Substitutions in a minibinder against dTDP-4-dehydrorhamnose 3,5-epimerase

The binder covered a stretch of β-strands and the neighbouring loops on dTDP-4-dehydrorhamnose 3,5-epimerase from Bacteroidota, a surface where hydrophobic side chains lay among charged ones. All structures and effects on binding described here were computed, and none was measured in a laboratory.

Target sequence: MEFVDLSLPGARLLTLPAFSDDRGTFVKTFNDTVFQEAGINFELKESYFSYSKADVIRGMHFQLPPHDHAKIVFCPKGAILDVIVDLRKASPDYGRFEAHILSETNRRAYYIPKGFAHGFKALEADAITYYLVSSGYHQASDAGIRWDSFGMDWGEVQEPIISARDQAFELFTDFQSPF

Starting binder, 65 residues: MIIFRIILEFGDLEFVIKKFAPSSISSNGGRNWRLVVKDKETKKILEMFFVKSLDDALRKLAEYI

This is the structural model for those sequences.
């Protein structure tokens, strides 16, 4: 498994190891020892995934302290434009974002520390976004910022499909970070 | 707002480099250059990078040729 530091401190881009034969492809998504050797103490508490239609935008999500968590995010089917925003007030990079393509073909994943918002645009029909998280879902702590409020250019989007919840998030300019 | 654009092709790939004016909300640490790598035939976006300069975008592009 290959780890590349991103410009936002603590965030990393991963290349997931894959093994192929006549039956297909095996992809390793998590190994506790490998992550610890890379300096990532990730305590896996919950995993889940979503199916998304093309041009769905989900985000920008986080949970409030003390229910905040780190995430590992990858796309086992299709492709997503995956975006993270640094919400740590003490960070010199507060309000900066990173964006990368995560796909079944590039086998890339994000490691996202606590204090980031996360979202994505599905680039293909039936795109799967898979999550490993370091704390479970806590509804009262579920929060976000508007997907279009921090300077990200998502490319051409004919008609983005966005939930009412995600559309109702506050603008980044009005946001007071708890991190 | 796009203020500069280059489109390049090599083999089966198309490269689109754009420069954006800084956002009033965030300059993104000066990472206002974007490289997109596409499959020329299918138009699928294969990679996207936000970088600080044209030089950085061209260095990333060079990894694909």
């Amino acid at each position: 498994m290959e780890f590349v530091d991103l410009s936002l401190p603590g965030a990393r881009l991963l290349t997931l190891p894959a093994f192929s034969d006549d039956r297909g492809t095996f992809v390793k998504t998590f190994n506790d020892t490998v992550f610890q050797e890379a300096g990532i103490n990730f305590e896996l508490k919950e995993s889940y995934f979503s199916y998304s239609k093309a041009d769905v935008i989900r985000g920008m999500h986080f949970q409030l302290p003390p229910h905040d968590h780190a995430k590992i995010v990858f796309c086992p089917k299709g492709a997503i434009l995956d975006v993270i925003v640094d919400l740590r007030k003490a960070s010199p990079d507060y309000g900066r974002f990173e964006a990368h393509i995560l796909s079944e073909t590039n086998r890339r994943a994000y490691y996202i520390p606590k204090g980031f918002a996360h979202g994505f645009k599905a680039l293909e029909a039936d795109a799967i976004t898979y999550y490993l998280v370091s704390s479970g879902y806590h509804q009262a702590s579920d929060a976000g910022i508007r997907w279009d409020s921090f300077g990200m250019d998502w490319g051409e989007v004919q008609e983005p499909i966005i939930s009412a919840r995600d559309q109702a998030f506050e603008l980044f300019t009005d946001f007071q970070s708890p991190f | 707002m796009i203020i500069f654009r280059i489109i390049l092709e090599f083999g089966d790939l198309e490269f689109v480099i754009k420069k954006f004016a800084p956002s009033s909300i965030s300059s993104n640490g000066g990472r206002n250059w974007r490289l997109v790598v596409k499959d020329k035939e299918t138009k699928k976006i294969l990679e996207m990078f936000f970088v600080k300069s044209l030089d950085d975008a061209l260095r990333k592009l060079a990894e694909y040729i």

Each mutant was made from the running best, initially the starting design, and compared with it.

1. Consider Asn28 to Asp. This binder loop residue lay against the target's Phe97 and hydrogen-bonded to its backbone. The predicted affinity fell sharply, and the starting design was kept. The model could not place the mutant reliably. Aspartate has nearly the shape of asparagine, but its side chain is charged and cannot donate a hydrogen bond, which probably suited this spot poorly.

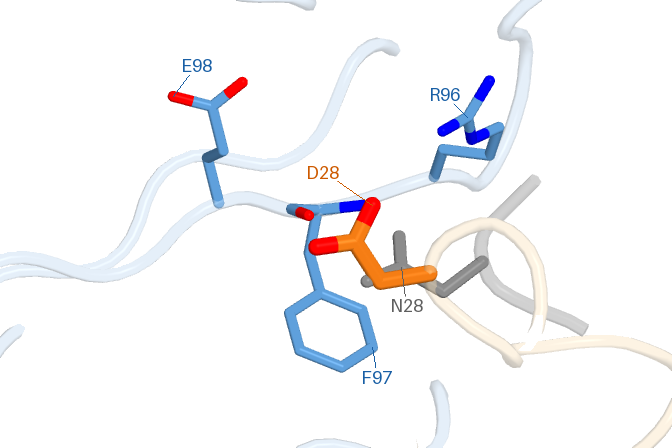
Asn28 to Asp near the target's Arg96, Phe97 and Glu98, with the old side chain gray, the new one orange and target residues blue. In every panel, a dashed line is a polar contact in that particular model; some don't hold up in repeat predictions, and the text doesn't count them.

2. The next mutant combined Arg31 to Tyr, Glu47 to Asp and Phe49 to Tyr. Arg31 sat near the target's like-charged Arg96, Glu47 formed a salt bridge with the target's Arg108, and Phe49 had no lasting contact. Under these substitutions, predicted binding was much better, and all three were carried forward. Tyr31 rested against Ser7 and Arg96. Asp47 kept the salt bridge and added a hydrogen bond to Asn106, while Tyr49 met His100 and hydrogen-bonded to Arg108. Replacing a repulsion with ring packing and extending the polar network could both have helped, but no substitution was tested alone.

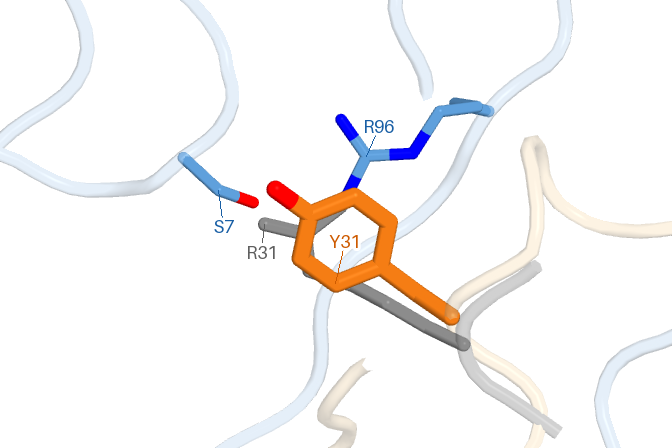
Arg31 to Tyr beside the target's Ser7 and Arg96.

3. Leu46 to Met came with Asp47 to Asn, both in the binder's fourth strand. Leu46 only grazed the target's Ile101 and Asn106, whereas Asp47 bonded to Asn106 and Arg108. The verdict was much weaker predicted binding, and the pair was dropped. No dependable complex emerged. A neutral amide cannot form a salt bridge with Arg108, a plausible cause, although methionine may have contributed.

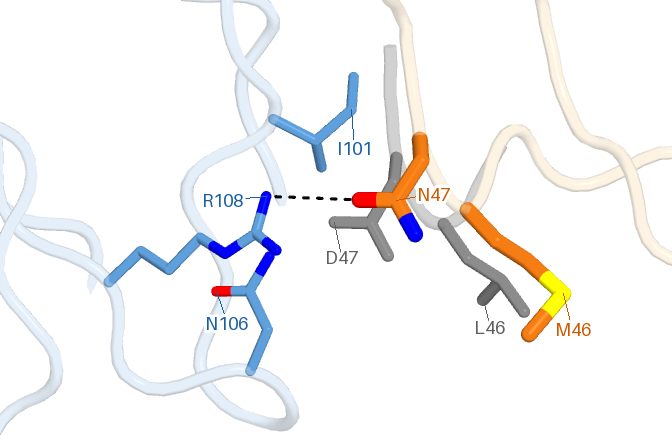
Asp47 to Asn and Leu46 to Met near the target's Ile101, Asn106 and Arg108.

4. This mutant carried Lys44 to Arg, Asp47 to Ser and Phe50 to Tyr. In the starting design, Lys44 had paired with the target's Glu124. Asp47 engaged Asn106 and Arg108, and Phe50 lay on Phe97, Ala99 and Met152. After these substitutions, the computed affinity was far lower, and none was kept. The binder's position became uncertain. Position 47 had again lost its charge, and a hydroxyl had been added to a ring in a hydrophobic patch, so either might have been responsible.

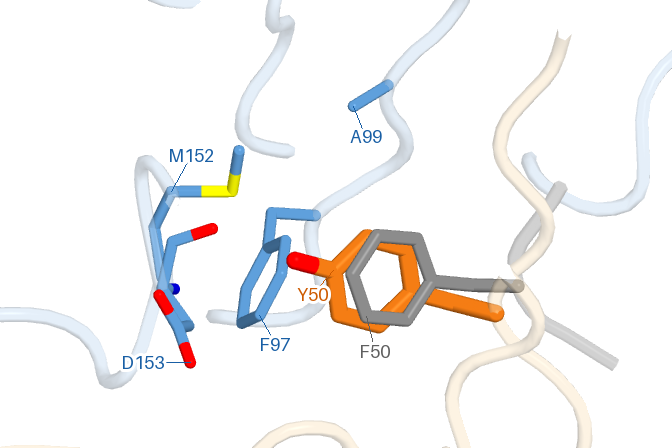
Phe50 to Tyr with the target's Phe97, Ala99, Met152 and Asp153.

5. Met48 to Leu was paired with Lys52 to Arg. Met48 touched the target's Leu81 and Ile101, while Lys52, in a loop, had no persistent partner. Checked in silico, the mutant looked like an upgrade and became the running best. Leu48 kept both contacts and also reached Ala99, whereas Arg52 still found no partner. A compact, branched side chain probably fitted this patch more snugly, though the two effects were not separated.

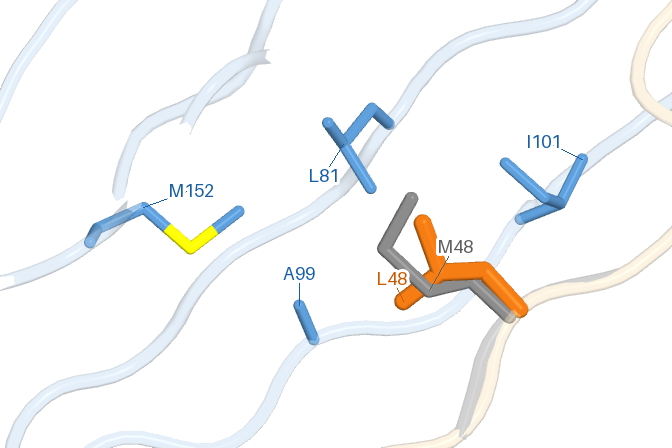
Met48 to Leu among the target's Leu81, Ala99, Ile101 and Met152.

6. Ser26 to Leu and Tyr31 to Glu altered a binder loop. Ser26 brushed the target's Phe150 and Gly151, and Tyr31 lay against Ser7 and Arg96. The mutant's predicted grip loosened greatly, and it was set aside. Leu26 settled on Gly151, but Glu31 made no lasting contact, despite carrying the opposite charge to Arg96. Elsewhere, Ile25, Asn28 and Lys44 gained packing, while Asn28 lost its backbone hydrogen bond to Arg96, Leu48 left Ala99 and Tyr49 left His100. The binder seemed to have shifted, perhaps for want of the ring at position 31.

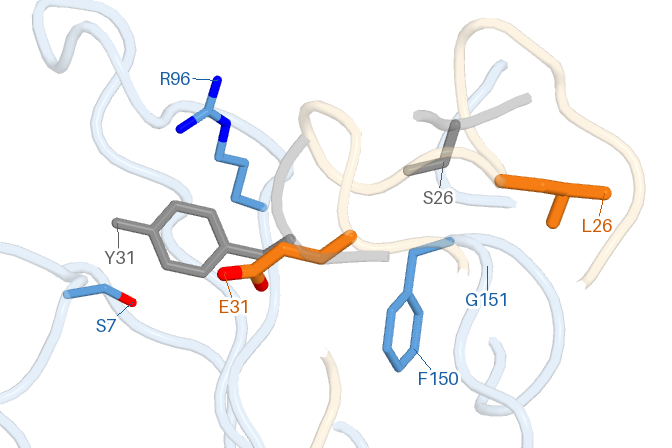
Ser26 to Leu and Tyr31 to Glu near the target's Ser7, Arg96, Phe150 and Gly151.

7. Consider Phe20 to Tyr with Tyr31 to Leu. Phe20, in the second strand, leaned on the target's Asp153, and Tyr31 on Ser7 and Arg96. Modelled affinity was lowered substantially, so the running best stood. Tyr20 added a hydrogen bond to Asp153, and the binder's Lys18 gained a salt bridge to it. However, Leu31 scarcely reached its partners, and Tyr49 lost both His100 and Arg108. Merely avoiding a positive charge at position 31 seemed insufficient, and a flat ring that could lie along Arg96 may have mattered.

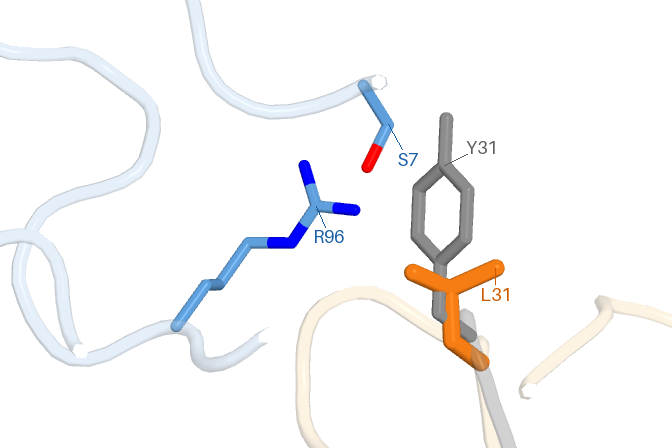
Tyr31 to Leu beside the target's Ser7 and Arg96.

8. Lys18 to Glu reversed a charge in the second strand, at a position with no regular target contact in the running best. Under this substitution, predicted binding was better, and Glu18 was carried forward. The glutamate made no regular contact either, so the interface did not explain the gain. An effect on the binder's own fold or overall charge was possible.

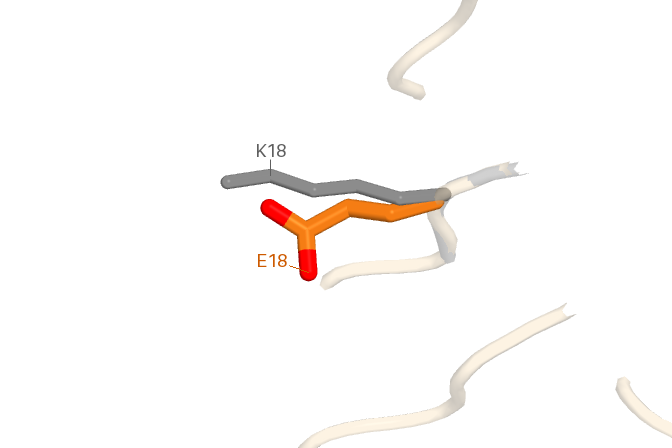
Lys18 to Glu, with no target residue close enough to be drawn.

9. Phe20 to Leu, Leu46 to Trp and Leu48 to Tyr came together. Phe20 rested on the target's Asp153, Leu46 skimmed Ile101 and Asn106, and Leu48 sat on Leu81, Ala99 and Ile101. The upshot was far poorer predicted binding, and the mutant was discarded. Leu20 hardly met Asp153, and Trp46 gained nothing for its size. Tyr48 kept the hydrophobic contacts and hydrogen-bonded to the Asp153 backbone, and Phe50 picked up Glu98. Yet the hydrogen bonds from Asp47 to Asn106 and from Tyr49 to Arg108 disappeared, suggesting that added bulk had displaced the strand.

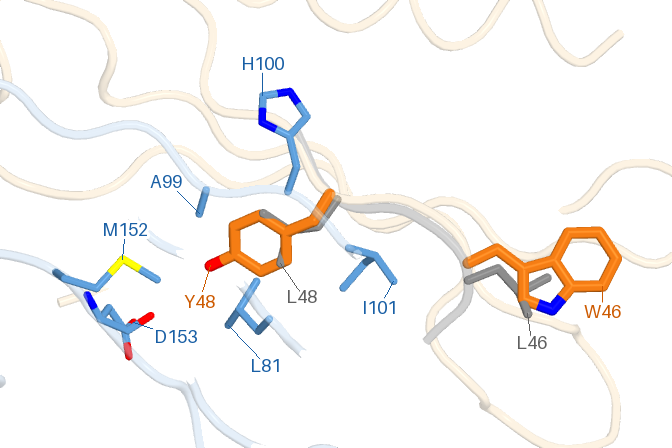
Leu48 to Tyr and Leu46 to Trp near the target's Leu81, Ala99, Ile101 and Asp153.

10. Arg34 to Leu was joined by Phe50 to Gln. Arg34, in the third strand, held the target's Asp153 by a salt bridge and a hydrogen bond to its backbone, while Phe50 covered Phe97, Ala99 and Met152. After the exchange, the expected affinity was much lower, and neither substitution was retained. The model found no convincing arrangement. Leucine could not replace the arginine's polar bonds, and glutamine was a poor match for a hydrophobic patch, so either loss might have sufficed.

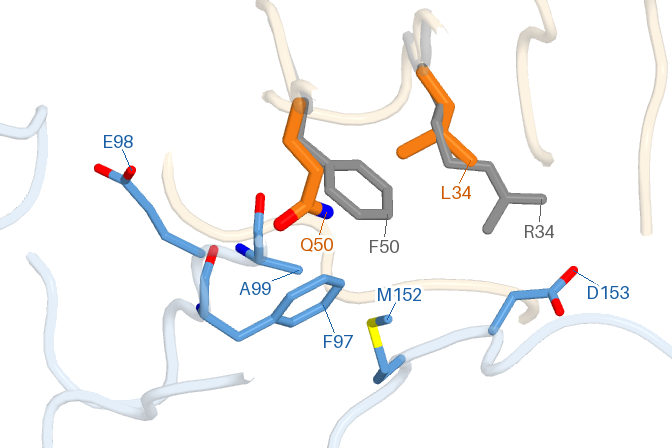
Phe50 to Gln and Arg34 to Leu, overlaid on the earlier design's pose, near the target's Phe97, Ala99, Met152 and Asp153.

11. This mutant combined Ile2 to Lys, Gly29 to Asp and Leu48 to Phe. Ile2 lightly touched the target's Asp153, as Gly29 did Arg96, and Leu48 lay on Leu81, Ala99 and Ile101. In silico, it looked like a major downgrade and was not adopted. Its placement was unreliable, even though both new charges complemented nearby target residues. Phenylalanine may have crowded the leucine's site, or the loop may have needed glycine's flexibility.

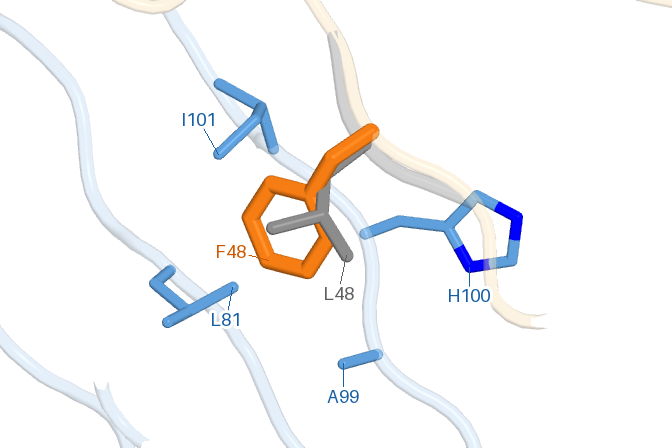
Leu48 to Phe, overlaid on the earlier design's pose, with the target's Leu81, Ala99, His100 and Ile101.

12. Arg34 to Tyr and Leu48 to Gln replaced the salt-bridge partner of the target's Asp153 and the side chain resting on its Leu81, Ala99 and Ile101. The modelled grip loosened markedly, leaving the running best unchanged. No trustworthy complex was obtained. Tyrosine lacked the charge to pair with Asp153, and glutamine brought a polar amide to a nonpolar surface, both plausible costs.

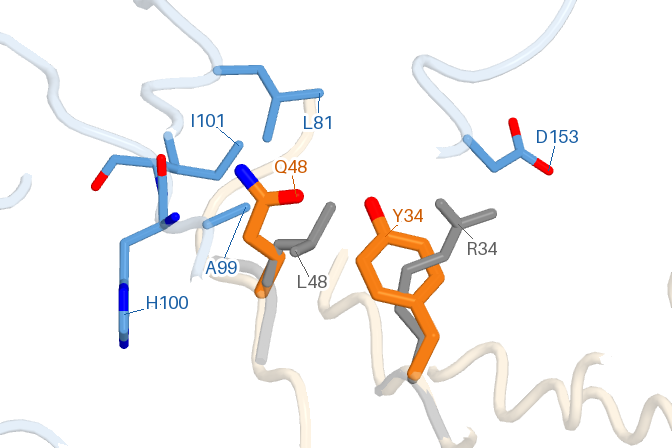
Leu48 to Gln and Arg34 to Tyr, overlaid on the earlier design's pose, near the target's Leu81, Ala99, Ile101 and Asp153.

13. Consider Phe20 to Tyr with Tyr31 to Glu, replacing the rings that met the target's Asp153 and its Ser7 and Arg96, respectively. Predicted affinity dropped steeply, and the pair was rejected. The model could not settle on a binding mode. This agreed with the earlier mutants that gave up Tyr31, although a cost from Tyr20 could not be excluded.

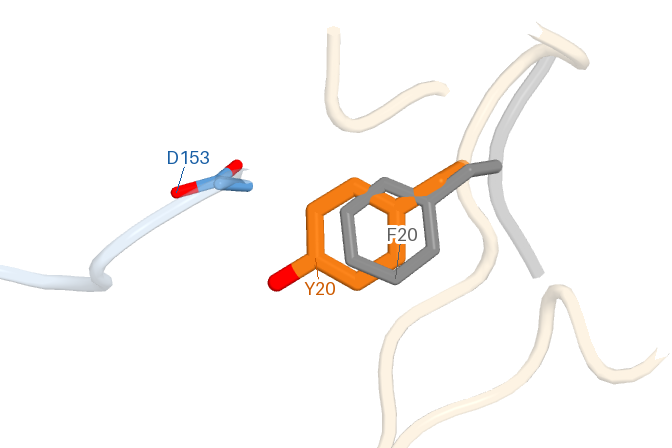
Phe20 to Tyr beside the target's Asp153.

14. Phe20 to Ser, Leu48 to Phe and Tyr49 to Asp were made together. Phe20 touched the target's Asp153, Leu48 its Leu81, Ala99 and Ile101, and Tyr49 its His100 and Arg108. Under these substitutions, computed binding was much worse, and none went forward. The docking was too uncertain to interpret. Aspartate might have attracted Arg108, but it lacked tyrosine's reach and ring, while the other substitutions removed packing surface at position 20 and added bulk at 48.

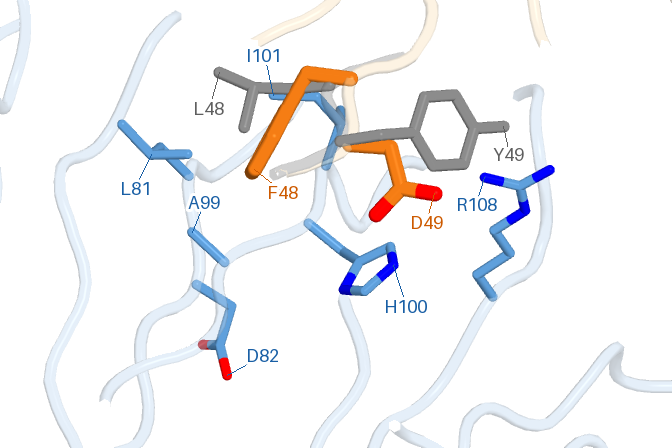
Leu48 to Phe and Tyr49 to Asp, overlaid on the earlier design's pose, near the target's Leu81, Ala99, His100, Ile101 and Arg108.

15. Asp56 to Glu lengthened a side chain in the binder's helix that had no sustained target contact. Here predicted binding was about the same, and Asp56 stayed. Glu56 also made no sustained contact, and keeping the same charge away from the interface probably changed little.

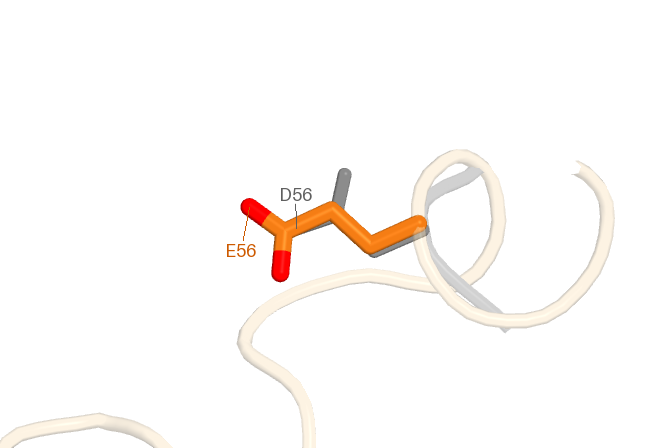
Asp56 to Glu, with no target residue near enough to be shown.

16. Ile6 to Glu put a charge in the first strand, where isoleucine had no consistent contact with the target. After this substitution, the predicted affinity was far lower, and Ile6 was kept. Glu6 did not engage the target either. Arg34 gained packing against Asp153, but Asp47 lost its hydrogen bond to Asn106. These small shifts hardly explained so large a drop, and the isoleucine may have been supporting the binder's own hydrophobic core.

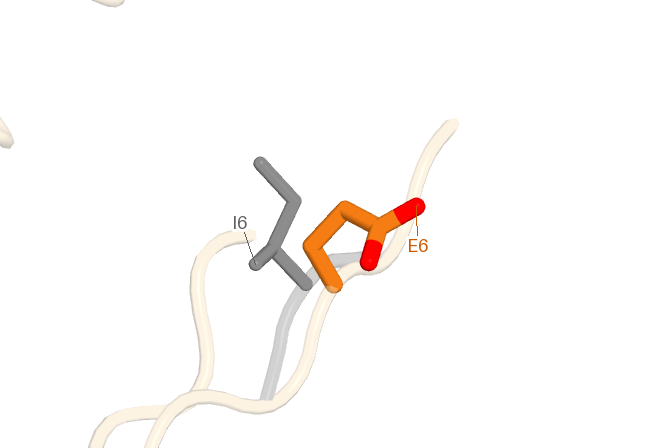
Ile6 to Glu, with no target residue within drawing range.

The best design overall was mutant 8, which carried Lys18 to Glu, Arg31 to Tyr, Glu47 to Asp, Met48 to Leu, Phe49 to Tyr and Lys52 to Arg. It was predicted to bind far better than the starting design, and its interface was modelled with confidence.

Final binder: MIIFRIILEFGDLEFVIEKFAPSSISSNGGYNWRLVVKDKETKKILDLYFVRSLDDALRKLAEYI

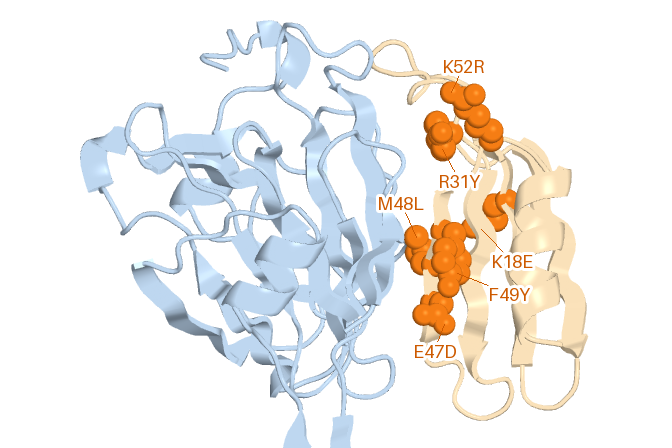
The final complex, with the target pale blue, the binder pale orange and side chains that differ from the start as orange spheres.

The predictions favored a binder whose fourth strand alternated polar bonds with hydrophobic packing. Asp47 and Tyr49 engaged the target's Arg108, along with Asn106 and His100 respectively, while Leu48 and Phe50 covered its Leu81, Phe97, Ala99, Ile101 and Met152. Around that strand, the favored residues were a neutral Asn28 at the Phe97 backbone, an aromatic Tyr31 against Arg96, and a positive Arg34 and aromatic Phe20 at Asp153. The binder's Ile25 added contact with Phe150 and Thr173, and its Ile45 with Ile101. Glu18 was also favored, without a direct contact.

The clearest changes to avoid were acidic residues at binder positions 6 and 28, each tested alone. Mutants that removed the charge at 34 or 47, put an aromatic or polar side chain at 48, made 50 more polar, or replaced the rings at 20, 31 or 49 were also predicted to bind poorly, though always with other substitutions present. A new hydrogen bond or a complementary charge was not enough when the existing contacts were disturbed.